# Reading a minibinder's interface with a Sphingobium phosphoribosyltransferase

The starting design is an 86-residue minibinder with four helices, modelled against a phosphoribosyltransferase from Sphingobium. Every structure and outcome here is a computed prediction, with no experimental check.

Target sequence: MTKSDDSWSGKPRKITELERGDHHHLTEGDECYFVGEYTPRAGFAHSATNQLISNLKKKPSTRGTFQWKYKVQAIGDAAAALASSLNPASLGSCVFVPIPPSKLPDDAEYDDRMAKVCRAIHPTANVLELVTLAQARDAAHENDDTRDPDALRAKLRLAVSMLETLPPIVFLVDDMLTTGCSFRACKDLILEHAPESRVIGFFISRRVPTSGFEAINIDDW

Starting binder: MSRKEFERRLPRVLGGIDELSRNEKVRIAMRYIERKAERSGGDDAAVEEAYREVLKLLARDPEAREKLRKKFRAFRRYLRRRRRRR

Backbone model:
């Protein structure tokens, strides 16, 4: 159905109720937006979204190498796409909160790319690292697409001091919506402490399902 | 802050979100139907139920409904041919 050149719209759109089931941990009432559709296991060259996500995820150890400039460019491109649907005059009503990376800050592979994306969205945007990882995540859990949000929630910490001035709209920002485990964990943690908040997923991409019917171009019919 | 005031603020922040085009609506609908067909092993009742569910969601867009009807008819013919090859 979707061609590779259609994968990156350049602006956020809302995940519809017909698409919500692609993301196991999303429930009715969750509001999530995304820019591109990532195709798993199709490789770097498959689509603009696949290329951008690959470059965005380049390891921090590539800093100072030729590869690093592609990561810097991807951060800028992601931020510009996320910003494309924002009204600058209304940014005081919201905050951009990066979903924390999987490593602790003292890890050599710690990657603050989502915080950098958030800070590149707009000069006047509110950005808070409201949710952080408090303990290391097991390597075995990193590969489980059906990971338990409650188990992840137990490893997160919310900066309670930041709640006093929290704007009413909280955008949780991440590179890819997969199962929705991280989104669920962060949203539930925030609502536990700030139940009046409107917590919205704001993703550079969503992982699209693969099926036996993908090779069929029904539009030719 | 009241729920009504809260609901007014998001459209002001996300003022650049475009409505789905007719082609996007139909593409999303057909992908949903195809996934239901895959999960059910092509069961006719499950596929038809998915189609009717999507038609209800498109009730206010008759042109999208007509495009979907044409694509769904083609998809059903494809499923029937696929079974005969087995």
């Amino acid at each position: 159905m979707t061609k590779s050149d259609d994968s990156w719209s350049g602006k956020p759109r809302k995940i519809t109720e017909l698409e919500r089931g692609d993301h196991h941990h999303l429930t009715e009432g969750d509001e999530c937006y995304f820019v591109g559709e990532y195709t798993p296991r199709a490789g770097f060259a498959h689509s603009a979204t696949n290329q951008l996500i690959s470059n965005l995820k380049k390891k921090p150890s590539t800093r100072g190498t030729f590869q690093w400039k592609y990561k810097v460019q991807a951060i800028g491109d992601a931020a510009a796409a996320l910003a494309s649907s924002l009204n600058p005059a209304s940014l005081g009503s919201c905050v951009f909160v990066p979903i924390p990376p999987s490593k602790l800050p003292d890890d050599a592979e710690y990657d603050d790319r989502m915080a950098k994306v958030c800070r590149a969205i707009h000069p006047t945007a509110n950005v808070l690292e409201l949710v952080t990882l408090a303990q290391a995540r097991d390597a075995a859990h990193e590969n489980d697409d059906t990971r338990d949000p409650d188990a992840l929630r137990a490893k997160l910490r919310l900066a309670v001091s930041m709640l006093e001035t929290l704007p009413p709209i909280v955008f949780l920002v991440d590179d890819m919506l997969t199962t929705g485990c991280s989104f669920r964990a962060c949203k539930d943690l925030i609502l536990e402490h700030a139940p009046e908040s409107r917590v919205i997923g704001f993703f550079i991409s969503r992982r699209v399902p693969t099926s036996g019917f993908e090779a069929i171009n029904i539009d030719d019919w | 802050m009241s729920r009504k005031e809260f609901e007014r603020r998001l459209p002001r922040v996300l003022g650049g979100i475009d409505e789905l085009s007719r082609n996007e609506k139909v593409r999303i609908a057909m992908r949903y139907i195809e996934r239901k067909a895959e999960r059910s092993g092509g069961d006719d009742a499950a596929v038809e139920e998915a189609y009717r569910e999507v038609l209800k969601l498109l009730a206010r867009d008759p042109e999208a409904r007509e495009k979907l009807r044409k694509k769904f008819r083609a998809f059903r013919r494809y499923l029937r041919r696929r079974r005969r090859r087995r």

The binder's first helix and the following loop lie across the target's strands, near Tyr33, Ile169, Phe171 and Ile200. Its second and third helices meet target Leu18, while its second and fourth flank a target segment carrying Phe213, Ile216 and Trp221. Each variant is compared with the template, the best design so far.

## L14T + D18W + I28Y + A29K

Q: Binder Leu14 rests on target Tyr33, Phe171 and Phe202, and Asp18 pairs with target Lys11. Binder Ile28 touches target Leu18 and Glu19, and Ala29 grazes Leu18. How do these replacements look for binding?

A: Very poor; predicted binding deteriorates sharply. The binder sits differently, and none of the new residues holds a steady contact. Losing both a hydrophobic anchor and a salt bridge may explain it.

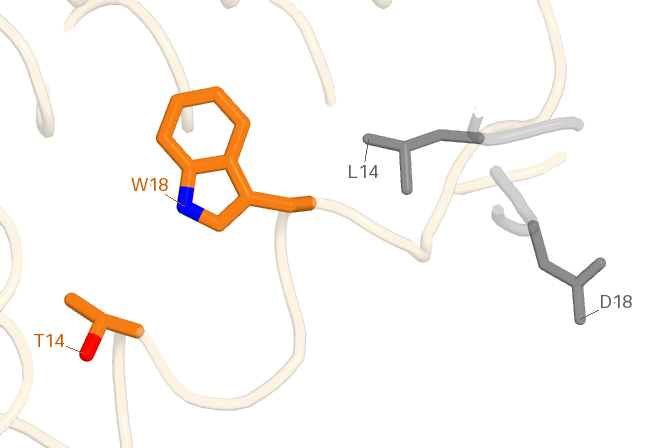
L14T and D18W, with the old binder overlaid on the new pose; old side chains are gray, new ones orange, and target residues blue in close-ups, though none is near enough here. In every panel, a dashed line is a polar contact in that particular model; the text counts only contacts that most of the models share.

## P11S + E34M

Q: Binder Pro11 has no lasting target contact, and Glu34 only brushes target Phe213. Would the binder bind better or worse after these replacements?

A: Better, the prediction says, and this variant becomes the template. Ser11 makes no steady contact either, but Met34 packs against target Phe213 and Ile218, and binder Met30 now reaches Ile218. Methionine probably suits this oily patch better than a carboxylate, although the two replacements are not tested separately.

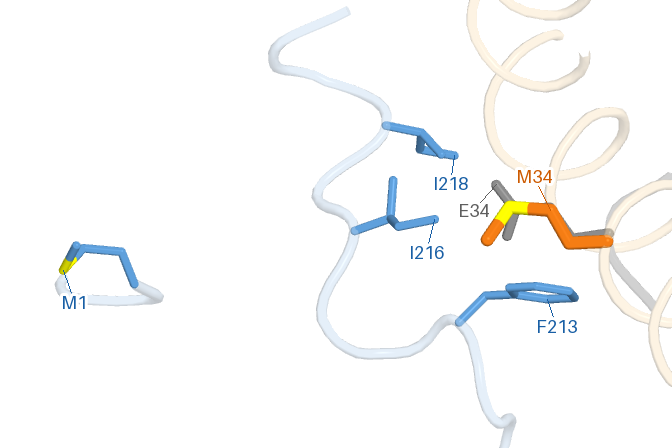
E34M beside target Phe213, Ile216 and Ile218.

## F6D + A29Y + E38T + L57H

Q: Binder Phe6 lies against target Ile169, Arg198 and Ile200. Binder Glu38 hydrogen-bonds to target Ser211 and Gly212 and touches Phe213. Binder Ala29 grazes target Leu18, and Leu57 presses on it. How do these replacements alter recognition?

A: Predicted recognition worsens. Asp6 makes just a backbone hydrogen bond to Arg198, and Thr38 reaches only Ser211. Tyr29 and His57 both touch Leu18, but that apparently cannot offset the packing lost at positions 6 and 38.

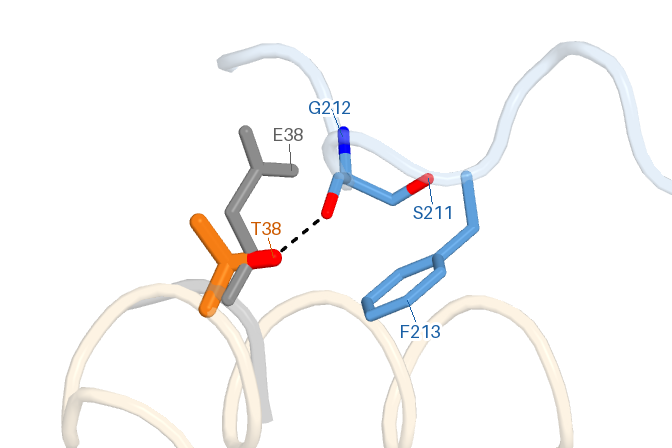
E38T near target Ser211, Gly212 and Phe213, with the old binder overlaid on the new pose.

## R31F + E38A

Q: Binder Arg31 forms a salt bridge with target Glu37, near target Arg206, while binder Glu38 hydrogen-bonds to the target's Ser211 loop. How does this pair look for binding?

A: Very poor; predicted binding falls steeply, and no reliable placement emerges. Neither phenylalanine nor alanine can supply those polar side-chain interactions, which is the likely cost.

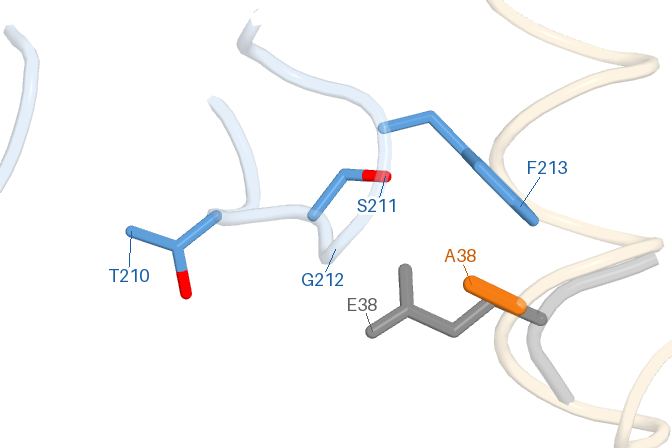
E38A overlaid on the earlier pose, near target Ser211, Gly212 and Phe213.

## E7R + V54A + L57V + R85A

Q: Binder Glu7 sits near the like charge of target Glu31. Binder Val54 and Leu57 touch target Leu18, and Arg85 has no steady partner. Would binding be better or worse?

A: Better in the model, so this is the new template. Arg7 forms a salt bridge with Glu31, despite lying near target Lys14. Val57 still meets Leu18, Ala54 only skims it, and Ala85 remains unengaged. Turning repulsion into attraction is a plausible reason, though all four changes arrive together.

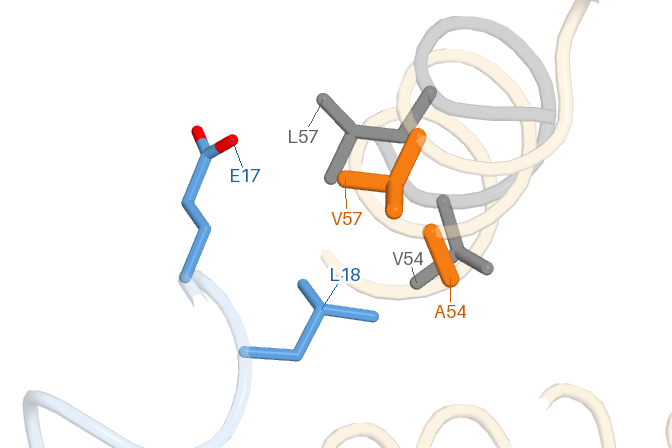
L57V and V54A beside target Glu17 and Leu18.

## E24S + R27D + I28H + V57F

Q: Binder Glu24 has no steady contact, and Arg27 touches target Ile218 near target Arg13. Binder Ile28 meets target Glu19, and Val57 meets target Leu18. How do these replacements alter recognition?

A: Recognition is predicted to worsen. His28 hydrogen-bonds to target Thr16 and Phe57 spreads over Thr16, Glu17 and Leu18, but Ser24 and Asp27 engage nothing. Binder Ile17 loses some packing and Asp18 its salt bridge, so the gains may come at the loop's expense.

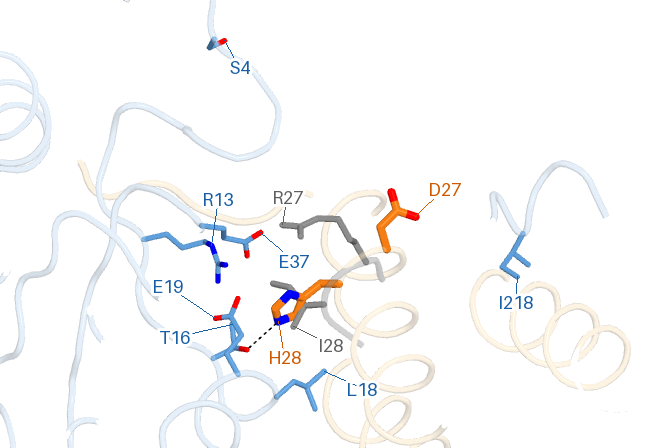
I28H and R27D among target Arg13, Thr16, Leu18, Glu19 and Ile218.

## L20K + R27G + M34R + F75N

Q: Binder Leu20 brushes target Arg13 and Thr16. Binder Arg27, Met34 and Phe75 between them cover target Phe213, Ile216, Ile218 and Trp221. How does this set look for binding?

A: Very poor; the prediction is much weaker and settles on no dependable pose. Charged and polar groups probably suit the hydrophobic patch badly, and glycine may also loosen the second helix.

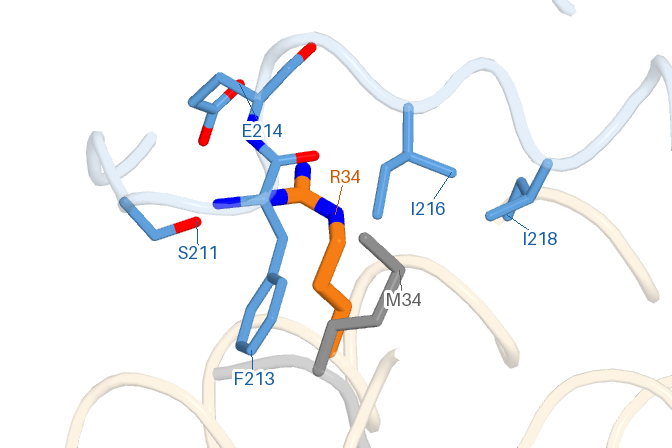
M34R overlaid on the earlier pose, near target Phe213, Ile216 and Ile218.

## V13K + V57G

Q: Binder Val13 shares a backbone hydrogen bond with target Asn87 and rests on target Ser90 and Phe171. Binder Val57 touches target Leu18. Would binding be better or worse?

A: Far worse, by prediction. Lys13 merely leans on Asn87, without the hydrogen bond, and Gly57 loses touch with the target. Removing hydrophobic contact at two separate sites is the likely cause.

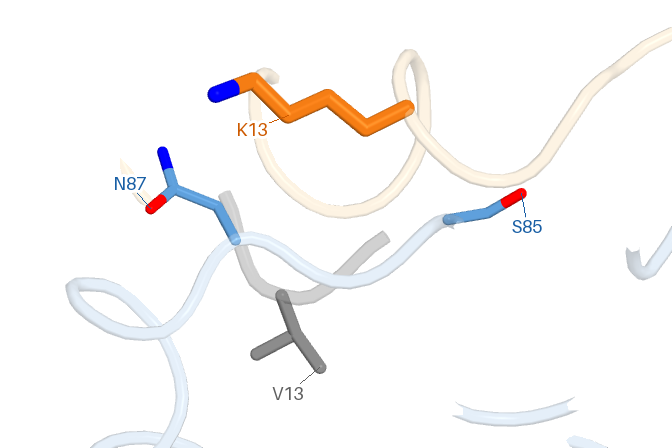
V13K near target Ser85 and Asn87, with the old binder overlaid on the new pose.

## F6Y + F75Y

Q: Binder Phe6 lies on target Ile169, Arg198 and Ile200, and binder Phe75 on target Phe213 and Trp221. How do two tyrosines alter recognition?

A: Predicted recognition is essentially unchanged, and the template stays. Tyr6 keeps its packing and adds a hydrogen bond to target Glu31, while Tyr75 keeps Trp221 but loses Phe213. The rings seem to do much the same job, or a gain cancels a loss.

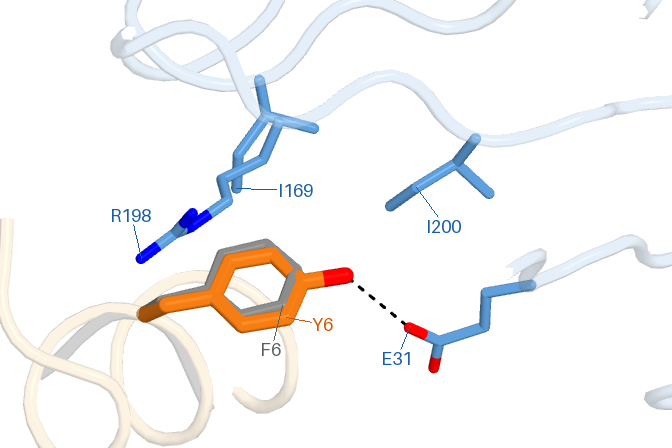
F6Y with target Glu31, Ile169, Arg198 and Ile200.

## L10E + V13G + Y32R + K71R

Q: Binder Leu10 and Val13 cover the surface around target Phe171. Binder Tyr32 rests on target Leu18, and Lys71 hydrogen-bonds to the backbone of target Ile218 and Trp221. How do these replacements look for binding?

A: Very poor; computed binding drops sharply, with no trustworthy pose. Two hydrophobic contacts receive charges and a third loses its side chain, probably a greater disruption than exchanging lysine for arginine.

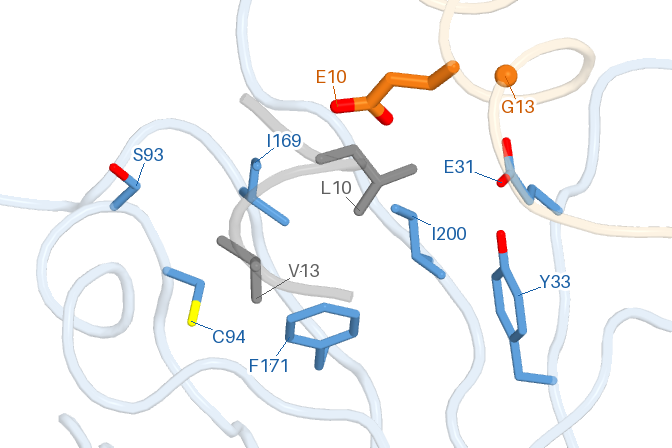
V13G and L10E overlaid on the earlier pose, near target Ile169, Phe171 and Ile200.

## L14N + G15Y + D18H + E38Q

Q: Binder Leu14 sits among the target's aromatic rings, Gly15 bonds backbone to backbone with target Ser85, Asp18 pairs with target Lys11, and Glu38 holds the target's Ser211 loop. Would binding be better or worse?

A: Worse, the model suggests. Asn14 leaves the rings, His18 makes no salt bridge, and Gln38 touches Ser211 without hydrogen bonding. Tyr15 gives up the Ser85 bond but reaches target Phe171, perhaps partly standing in for the leucine.

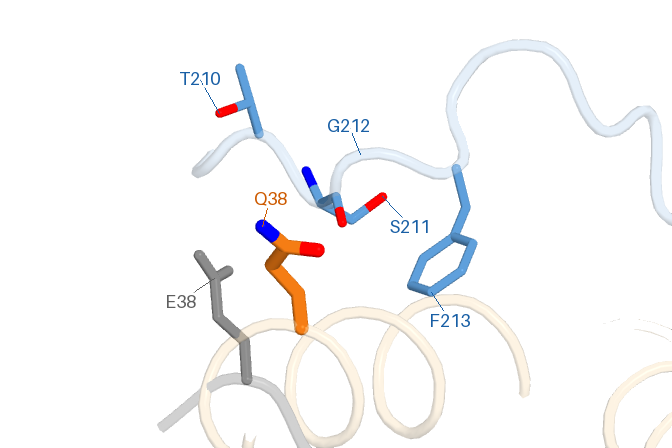
E38Q beside target Ser211, Gly212 and Phe213.

## G15R + Y32E + A37R + R82Q

Q: Binder Gly15 bonds to target Ser85, Tyr32 rests on target Leu18, and Ala37 and Arg82 both touch target Phe213. How do these replacements alter recognition?

A: Predicted recognition worsens greatly, leaving no convincing placement. Arginine may crowd the sites held by glycine and alanine, and glutamate is a poor partner for leucine, but the effects cannot be separated.

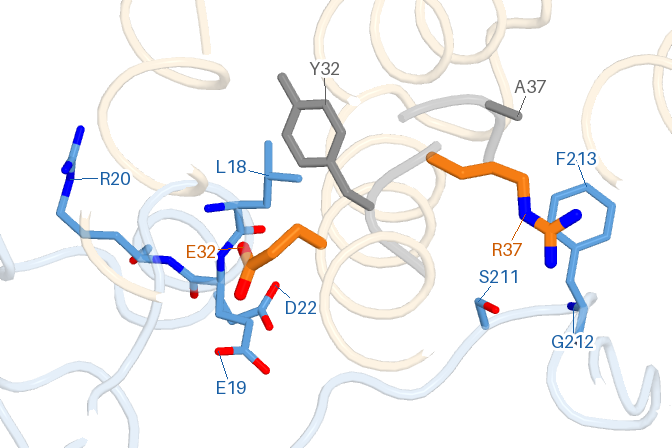
A37R and Y32E overlaid on the earlier pose, near target Leu18 and Phe213.

## F6W + G15S + R31Y + E38W

Q: Binder Phe6 covers target Ile169, Arg198 and Ile200, and Gly15 bonds to target Ser85. Binder Arg31 pairs with target Glu37, and Glu38 bonds to target Ser211 and Gly212. How does this set look for binding?

A: Very poor; predicted binding declines steeply. Trp6 retains only Arg198, and Ser15 hardly reaches Ser85. Tyr31 rests on target Ile218 and Trp38 on the Ser211 loop, both without the former polar bonds. Extra bulk seems a poor substitute for matched chemistry.

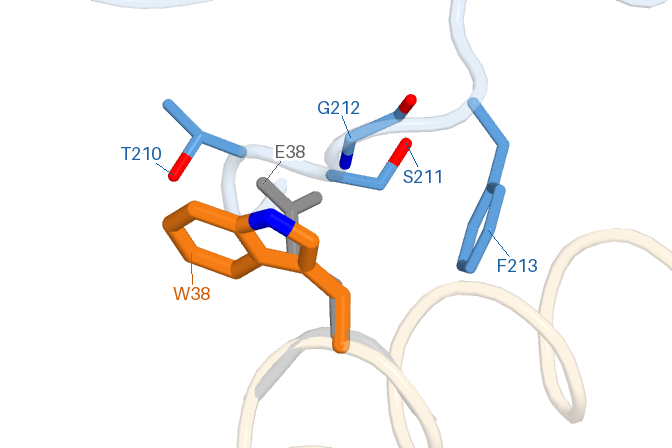
E38W near target Ser211, Gly212 and Phe213, with the old binder overlaid on the new pose.

## I28L + R31Y

Q: Binder Ile28 touches target Glu19, and binder Arg31 pairs with target Glu37. Would binding be better or worse?

A: Worse, as modelled. Leu28 adds contact with target Leu18, and Tyr31 meets target Ile218. However, the Glu37 salt bridge disappears, as does the one between binder Asp18 and target Lys11. Those pairs may be worth more than the new packing.

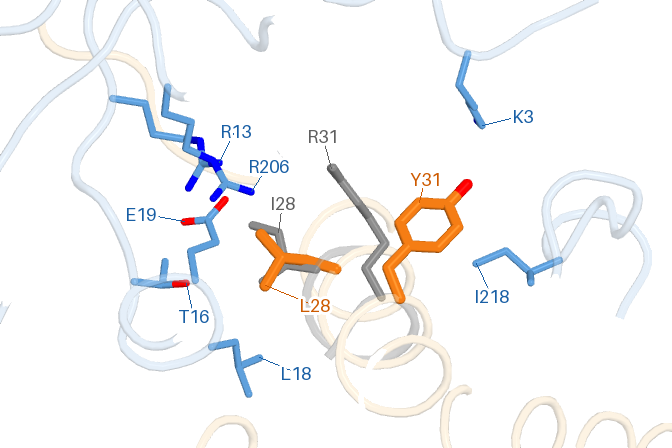
I28L and R31Y among target Leu18, Glu19, Arg206 and Ile218.

## S2M + R27H

Q: Binder Ser2 grazes target Arg198, and binder Arg27 touches target Ile218 near the like charge of target Arg13. How does this pair alter recognition?

A: Predicted recognition stays about the same, so the template is retained. Met2 finds no steady partner, and His27 exchanges the Ile218 contact for a hydrogen bond to target Asp219, possibly an even trade.

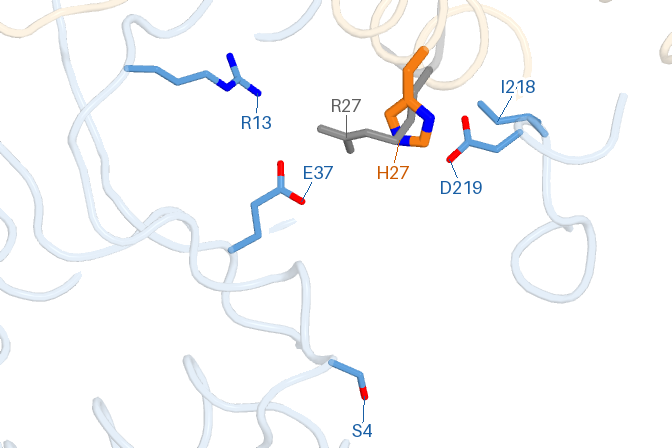
R27H near target Arg13, Ile218 and Asp219.

## The resulting design

The best design overall carries E7R + P11S + E34M + V54A + L57V + R85A. It is predicted to bind better than the start, with a confidently modelled interface.

Final binder: MSRKEFRRRLSRVLGGIDELSRNEKVRIAMRYIMRKAERSGGDDAAVEEAYREALKVLARDPEAREKLRKKFRAFRRYLRRRRRAR

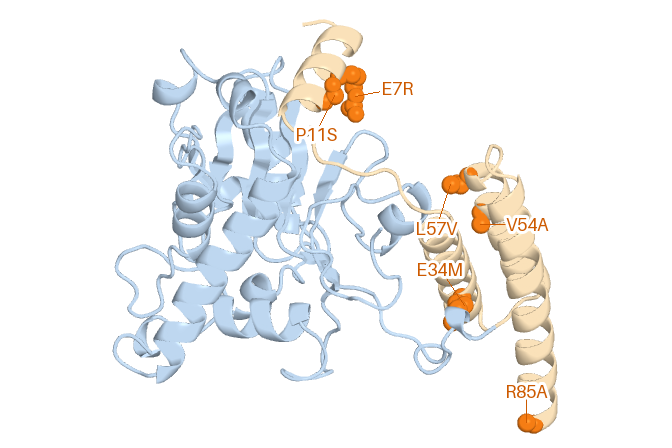
The whole final complex, with the target pale blue, the binder pale orange, and side chains that differ from the start as orange spheres.

## What this target wants

The predictions favor hydrophobic cover at three sites, though grouped replacements make each position's role an inference. Binder Phe6, Leu10, Val13 and Leu14 cover the target's strands around Phe171. Binder Met34, Phe75 and Tyr78, with a small Ala37, meet the target's Phe213 segment. Binder Tyr32 and Val57 rest on target Leu18. Tyrosine appears tolerable at binder positions 6 and 75 together.

Around these patches, the predictions favor matched polar partners: binder Arg7 for target Glu31, binder Asp18 for target Lys11, binder Arg31 for target Glu37, and binder Glu38 for target Ser211 and Gly212. They also favor glycine at binder position 15, against target Ser85. They disfavor putting charges into the hydrophobic contacts, stripping those contacts down to glycine, and exchanging salt bridges or hydrogen bonds for aromatic bulk.